An arginine on a strand of the target, an MSMEG_0570 family nitrogen starvation response protein from Gammaproteobacteria, lay where the heavy chain (HC) and light chain (LC) of an antibody Fv converged.

Target: MPALNFKVRWPDGSIDVCYSPSTVLHEYLKETQCYSVSEFLTRARSALNEASARVERKYGYQCSSAMDQLGRINMKAAKFNQDDDGRVEIISITP

Starting Fv: VH: QVQLRESGPGLVKPSQTLSLTCTVSGDSVSSRDNHWNWIRQRPGRGLEWIGYILSSGSTNYNPSLRSRIAISLETAKNQLSLRLSSVSAADTAIYYCAREDELLGGGTYYPTIGFWGQGTLVTVSS VL: DIQMTQSPSSLSASVGDRVTITCRASHNIRNSLNWYQQKPGKAPKLLIYAASNLHSGVPSRFSGSGSRTDFTLTISSLQPEDFAAYYCQQQYNFRITFGQGTRLEIK

Predicted structure:
Amino acid sequence: MPALNFKVRWPDGSIDVCYSPSTVLHEYLKETQCYSVSEFLTRARSALNEASARVERKYGYQCSSAMDQLGRINMKAAKFNQDDDGRVEIISITP
Amino acid sequence: QVQLRESGPGLVKPSQTLSLTCTVSGDSVSSRDNHWNWIRQRPGRGLEWIGYILSSGSTNYNPSLRSRIAISLETAKNQLSLRLSSVSAADTAIYYCAREDELLGGGTYYPTIGFWGQGTLVTVSS
Amino acid sequence: DIQMTQSPSSLSASVGDRVTITCRASHNIRNSLNWYQQKPGKAPKLLIYAASNLHSGVPSRFSGSGSRTDFTLTISSLQPEDFAAYYCQQQYNFRITFGQGTRLEIK
């Protein structure tokens, strides 16, 4: 399965390069689009859970890198819990 | 070595459209991650952000100027452009194009306006 | 929109002085603040990013501090080449706002 990187900019301007073990990410996030923090988290969780499920089905093991990535996204998003106007920009999605 | 250079007319009459071009060398305006900015400085000082464009063509404009701004890319010439409509004397300024740079701080990256052109003066006068 | 208020608007100081310039944001911008120096006839240059990180090649006499709404640029021992305008710049939620600037004159 080809892996993807998705580069995101958080409301404070900080930039993270995130990992997905599956191209299924494209069904959930669009390059250059902005989302609220809560909507980004919902979409990212769905994408990474499905990516992990596809890896587990193919190889028989849970994908720890997808779950680690989701954990980091959860931690970062929590910093913006009280910012109703906070936006996340998907800068790029690349193989 | 990224280099940016603004060009365009130095004098524009009121009510006309100000058009500027920024020529980029040492990088490509079509590079996926880059944010390309226009910034101006009116006489007496004060930097004012006009807007940026991503290589995809997506734009983000200063709300106070949004109705008059168009930023676009000309990938074949490796250029970006600014059009500002319905100009008045208040639009007299030095205009800069600039590219974002991403710098590491505290375990993550932060965008900065790291690469600036030399600036070009545009005077709006009868 | 987030307003950035810089003070003072101008100051005169002597070589060797400690100089402090402040910037206040109308909203919590966390550490999303950069400082620039601009010499006459030149484009701005980055000094400090993310409130307190010194950009490569900037003399160590420059430092930045603060978070949320209150930020400070300090020059610990002013040098003649520090005559310039100084600007803070915020970028919270991808909107860029500059402070109005501080003109520093060397006596």

That residue, Arg9, formed a salt bridge with HC Glu100 and touched HC His35, HC Pro111 and LC Phe94. Residues without a chain label belong to the target, and numbering runs sequentially along each chain. All structures and effects on binding described here were computed, not measured.

## HC Arg32

Histidine in place of HC Arg32 was predicted to be harmless. The CDR-H1 arginine had formed a salt bridge with Glu31 and rested against Ser92 and Thr94, whereas histidine found no lasting partner. Those contacts were apparently dispensable, but with nothing gained, the starting Fv remained the working design.

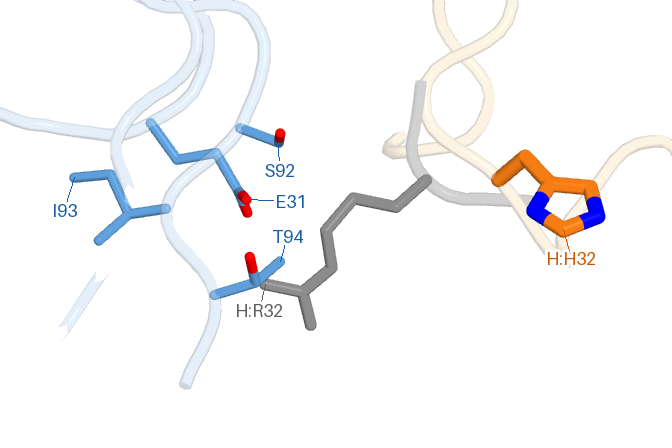
Histidine (orange) in place of HC Arg32 (gray), with target Glu31, Ser92 and Thr94 (blue). These views use one predicted model apiece and draw its polar contacts as dashes; the text counts only contacts that most of the models share.

## LC Asn93

Serine in place of LC Asn93 was predicted to be very harmful. From CDR-L3, asparagine had touched Gly86 and hydrogen-bonded to the backbones of Pro11, Asp85 and Arg87. The mutant could not be placed reliably on the target, perhaps because serine was too short to sustain that network.

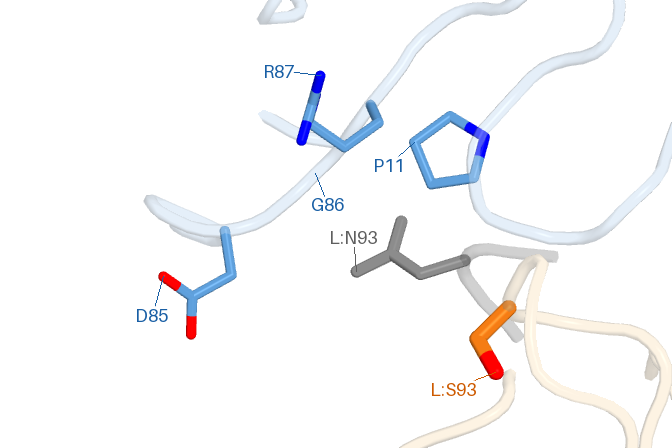
Serine in place of LC Asn93, overlaid on the earlier pose, with Pro11, Asp85, Gly86 and Arg87.

## HC Tyr110

With phenylalanine in place of HC Tyr110, in CDR-H3, predicted binding was essentially unchanged. Both rings lay against Ser14, suggesting that the hydroxyl added little. The swap was not kept.

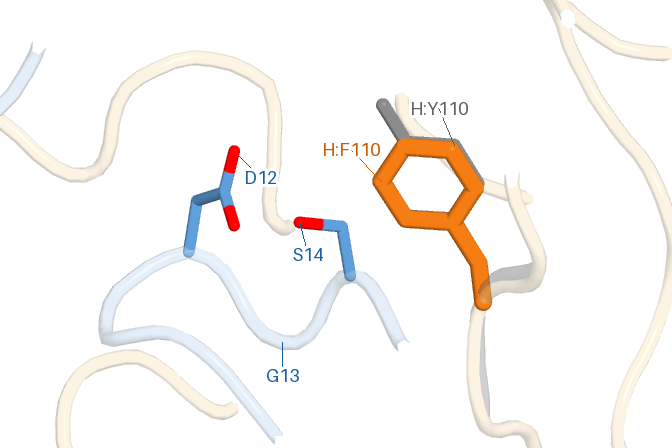
Phenylalanine in place of HC Tyr110, with Asp12, Gly13 and Ser14.

## HC Leu54

Aspartate in place of HC Leu54, in CDR-H2, was predicted to be harmless, though it was not adopted. A contact with Thr32 gave way to a negative charge near the likewise negative Glu89, and HC Asp33 lost hold of Ile91 and Ser92. These changes looked unfavorable and did not explain the tolerance.

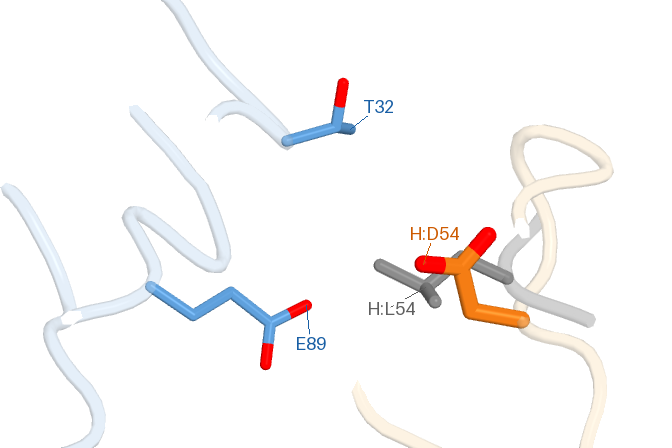
Aspartate in place of HC Leu54, with Thr32 and Glu89.

## HC Tyr110 again

Glycine in place of HC Tyr110 was predicted to do great harm. The ring that had covered Ser14 was gone, and no dependable binding arrangement emerged. Since phenylalanine had sufficed, the loop probably needed a bulky side chain here, or suffered from glycine's flexibility.

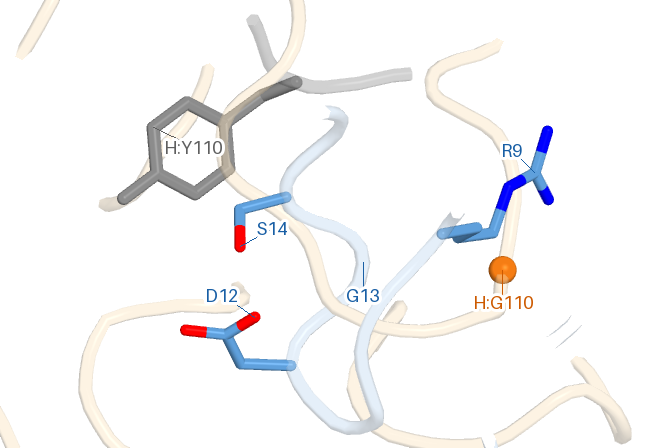
Glycine in place of HC Tyr110, overlaid on the earlier pose, with Arg9, Asp12, Gly13 and Ser14.

## LC Ser32

Leucine in place of LC Ser32 was predicted to be harmful. This CDR-L1 serine had nestled against Asp12 and hydrogen-bonded to its backbone. Leucine touched Asp12 and Ser14 but lacked the bond, and its nonpolar bulk may have suited this polar patch poorly.

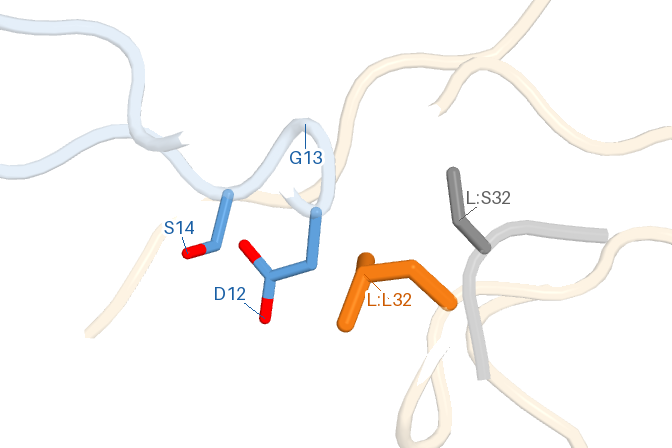
Leucine in place of LC Ser32, with Asp12, Gly13 and Ser14.

## HC Pro111

Alanine in place of HC Pro111 was predicted to be helpful, and this mutant became the working design. Proline had pressed against Arg9, Gly13 and Ile15 from CDR-H3; alanine instead made a backbone-to-backbone hydrogen bond with Gly13. Proline has no amide hydrogen to donate, so supplying one plausibly let the loop pair better with the target's strand.

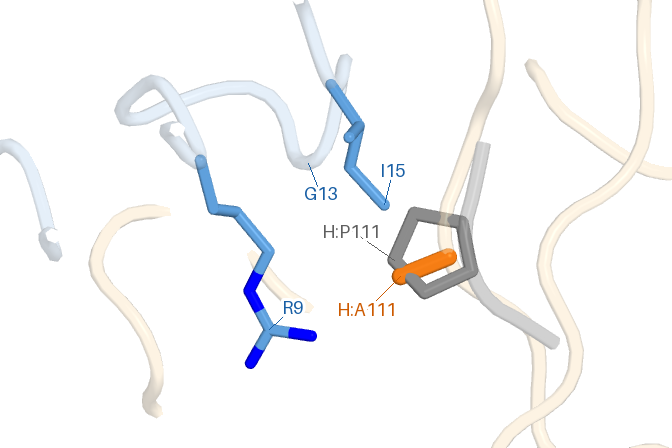
Alanine in place of HC Pro111, with Arg9, Gly13 and Ile15.

## LC Arg30

Lysine in place of LC Arg30 was a harmless swap by prediction. Arginine had leaned on Asp12 from CDR-L1, while lysine only grazed Lys79 and Phe80. Either that contact mattered little or the preserved charge was enough. Arginine stayed.

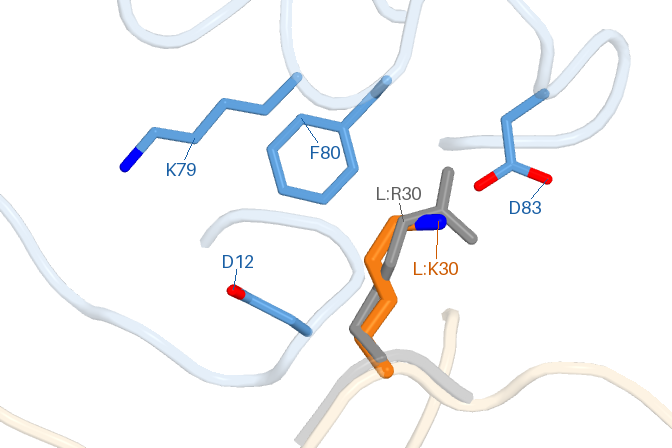
Lysine in place of LC Arg30, with Asp12, Lys79 and Phe80.

## HC His35

Tyrosine in place of HC His35 was predicted to be helpful and joined HC Ala111 in the working design. The CDR-H1 histidine had touched Arg9 and hydrogen-bonded to Glu89. Tyrosine did both while also lying against Glu89 and Ile91, and LC Gln91 gained a hydrogen bond to Arg9. Fuller coverage of these strands by the larger ring seemingly outweighed contacts lost at Glu31 and Thr32.

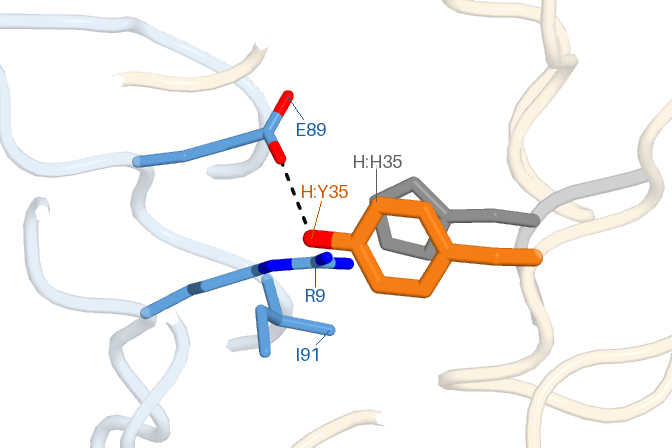
Tyrosine in place of HC His35, with Arg9, Glu89 and Ile91.

## LC Tyr92

Proline in place of LC Tyr92 was predicted to be severely harmful. The CDR-L3 tyrosine had spanned Pro11, Asp12, Phe80 and Asp83, hydrogen-bonding to the last. Proline merely brushed Pro11, and HC Ala111 lost its bond to Gly13. New CDR-H3 contacts with Lys7 and Ile15 apparently could not make up for these losses.

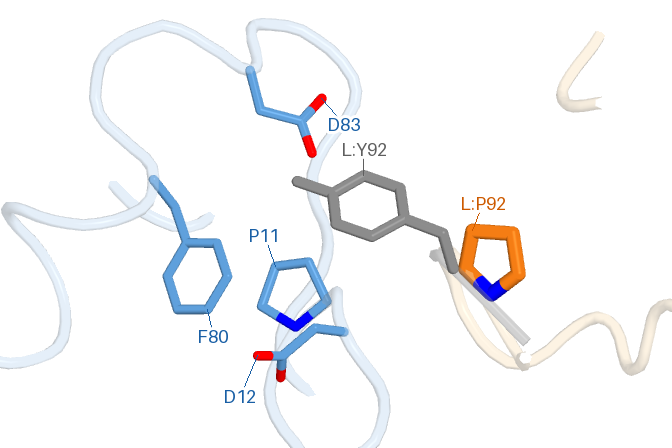
Proline in place of LC Tyr92, with Pro11, Asp12, Phe80 and Asp83.

## LC Ser32 again

For threonine in place of LC Ser32, the predicted effect was very harmful. In this comparison both residues simply touched Asp12, so the contacts left the result unexplained. Threonine's branching methyl group may have been hard to accommodate.

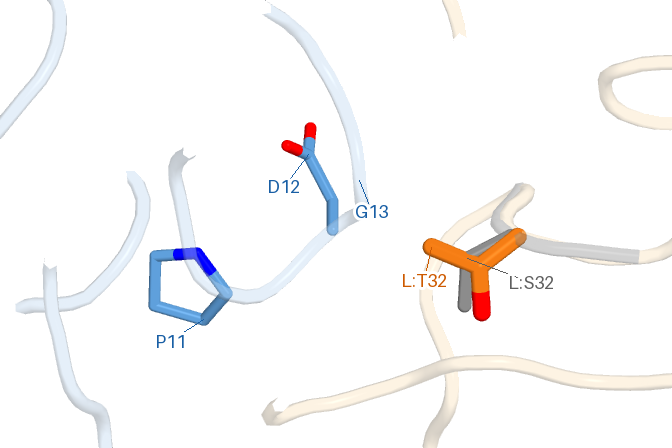
Threonine in place of LC Ser32, with Pro11, Asp12 and Gly13.

## HC Ser58, Tyr110 and Gly114

Arginine in place of HC Ser58, tryptophan in place of HC Tyr110 and alanine in place of HC Gly114 were together predicted to be helpful. All three entered the working design.

In CDR-H2, serine had touched Thr32, whereas arginine reached Cys34 and formed a salt bridge with Glu89. Tryptophan extended the ring's coverage from Ser14 to Asp12 and Gly13. HC position 114 had no persistent contact before or after. Elsewhere, HC Ala111 settled against Arg9 and Ile15, while LC Gln91 lost its bond to Arg9. Charge pairing and the broader ring were both plausible contributors, but no mutant separated the swaps.

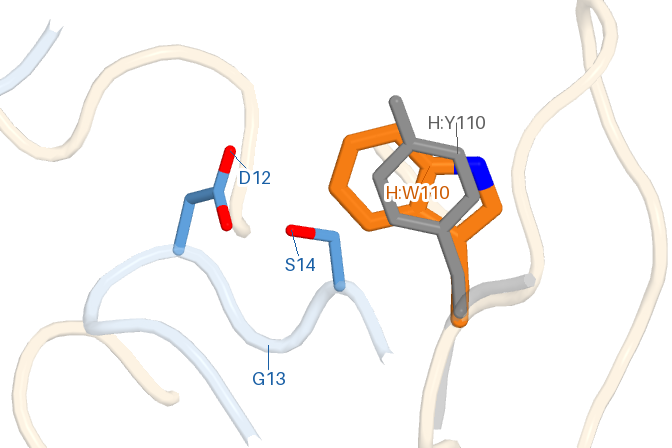
Tryptophan in place of HC Tyr110, with Asp12, Gly13 and Ser14.

## HC Tyr35

Leucine in place of HC Tyr35 was predicted to be harmful. It scarcely reached Arg9, Glu89 and Ile91, which tyrosine had covered, and could not hydrogen-bond to Glu89. Although HC Tyr52 gained a bond to Arg9, the site seemed to prefer a long, polar-tipped ring at HC position 35.

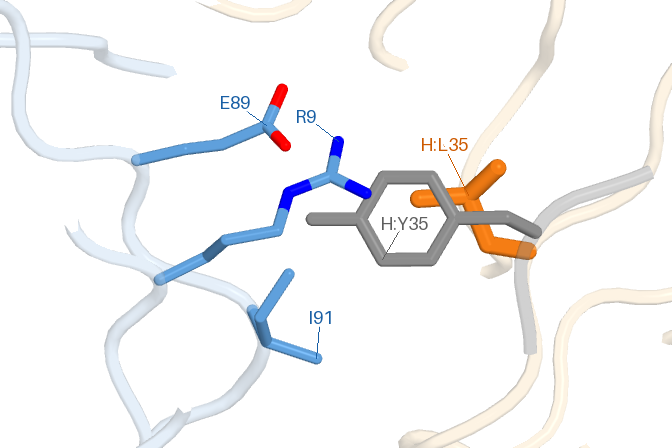
Leucine in place of HC Tyr35, with Arg9, Glu89 and Ile91.

## HC Tyr52, HC Glu102 and LC Ser32

Phenylalanine in place of HC Tyr52, aspartate in place of HC Glu102 and aspartate in place of LC Ser32 made a combination predicted to be very harmful. The Fv sat differently on the target. Phenylalanine lost tyrosine's hydrogen bond to Glu89, and the shortened HC acid lost both its Lys7 salt bridge and its Ile15 contact. LC Asp32 left Asp12 to pair with Arg87, possibly reflecting repulsion between the acids. No single swap could be blamed.

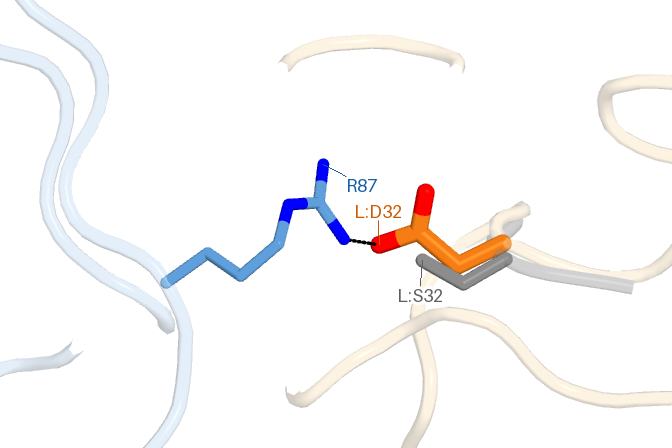
Aspartate in place of LC Ser32, with Arg87 and the earlier binder overlaid on the new pose.

## LC Ser32 in a changed background

Leucine in place of LC Ser32, now in the updated working design, was predicted to be very harmful. It touched Asp12 and Gly13 but again forfeited serine's bond to the Asp12 backbone. The accumulated HC swaps had apparently done nothing to make bulk acceptable here.

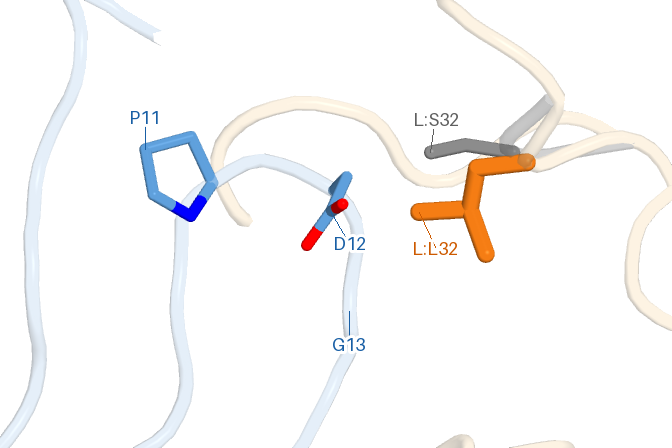
Leucine in place of LC Ser32, with Pro11, Asp12 and Gly13.

## HC Tyr52, Leu54 and Thr108

Histidine in place of HC Tyr52, phenylalanine in place of HC Leu54 and asparagine in place of HC Thr108 were jointly predicted to be harmful. Both CDR-H2 positions lost Glu89, although phenylalanine still met Ile91. In CDR-H3, threonine's contact with Ser14 dwindled to glancing touches on Ser14, Asp16 and Lys76. A looser fit around Glu89 may have contributed, but the individual effects were unresolved.

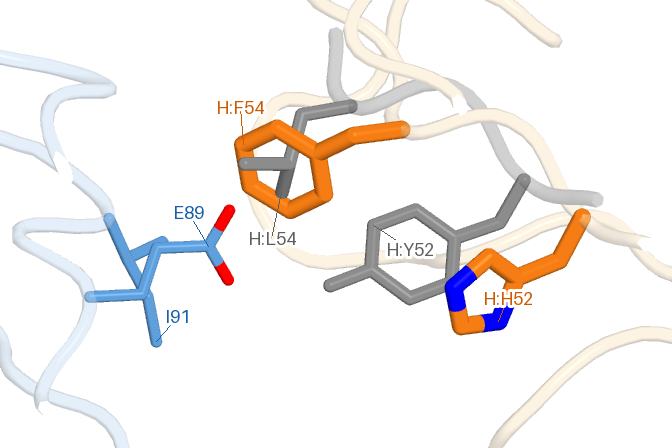
Histidine in place of HC Tyr52 and phenylalanine in place of HC Leu54, with Glu89 and Ile91.

## The resulting design

The best design carried HC Tyr35, HC Arg58, HC Trp110, HC Ala111 and HC Ala114. It was predicted to bind far better than the starting Fv, through a confidently modelled interface.

Final Fv: VH: QVQLRESGPGLVKPSQTLSLTCTVSGDSVSSRDNYWNWIRQRPGRGLEWIGYILSSGRTNYNPSLRSRIAISLETAKNQLSLRLSSVSAADTAIYYCAREDELLGGGTYWATIAFWGQGTLVTVSS VL: DIQMTQSPSSLSASVGDRVTITCRASHNIRNSLNWYQQKPGKAPKLLIYAASNLHSGVPSRFSGSGSRTDFTLTISSLQPEDFAAYYCQQQYNFRITFGQGTRLEIK

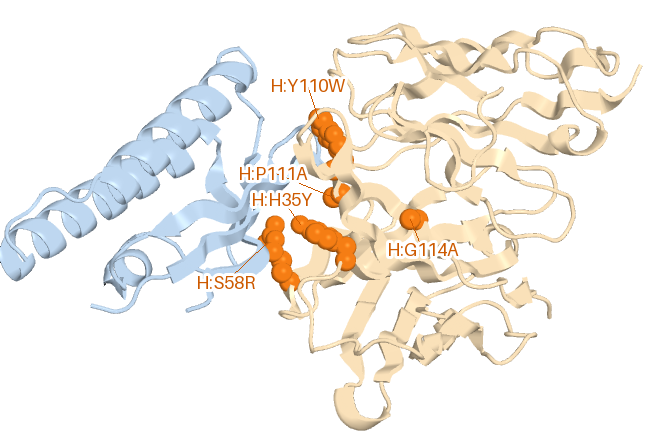
The whole final complex, with the target pale blue, the binder pale orange and side chains differing from the start as orange spheres.

Along the target's strands, the predictions favored a hydrogen-bonding aromatic ring at HC position 35, covering Arg9, Glu89 and Ile91, and a residue with a free backbone amide, such as alanine, at HC position 111 opposite Gly13. HC position 110 appeared to need an aromatic side chain over Ser14; tryptophan there and HC Arg58 beside Glu89 were supported only as part of a set. HC Tyr52 also bonded to Glu89, and the acids HC Glu100 and HC Glu102 paired with Arg9 and Lys7, though none was tested alone.

Around the target's loops, the predictions favored keeping the original residues: small LC Ser32 at Asp12, aromatic LC Tyr92 between Pro11 and Asp83, and LC Asn93 with its bonds to the target backbone. HC Arg32, HC Leu54 and LC Arg30 each tolerated the swap tried alone there. The changes to avoid, by prediction, were enlarging LC Ser32, shortening LC Asn93, and removing the aromatic rings at LC position 92 or HC positions 35 and 110.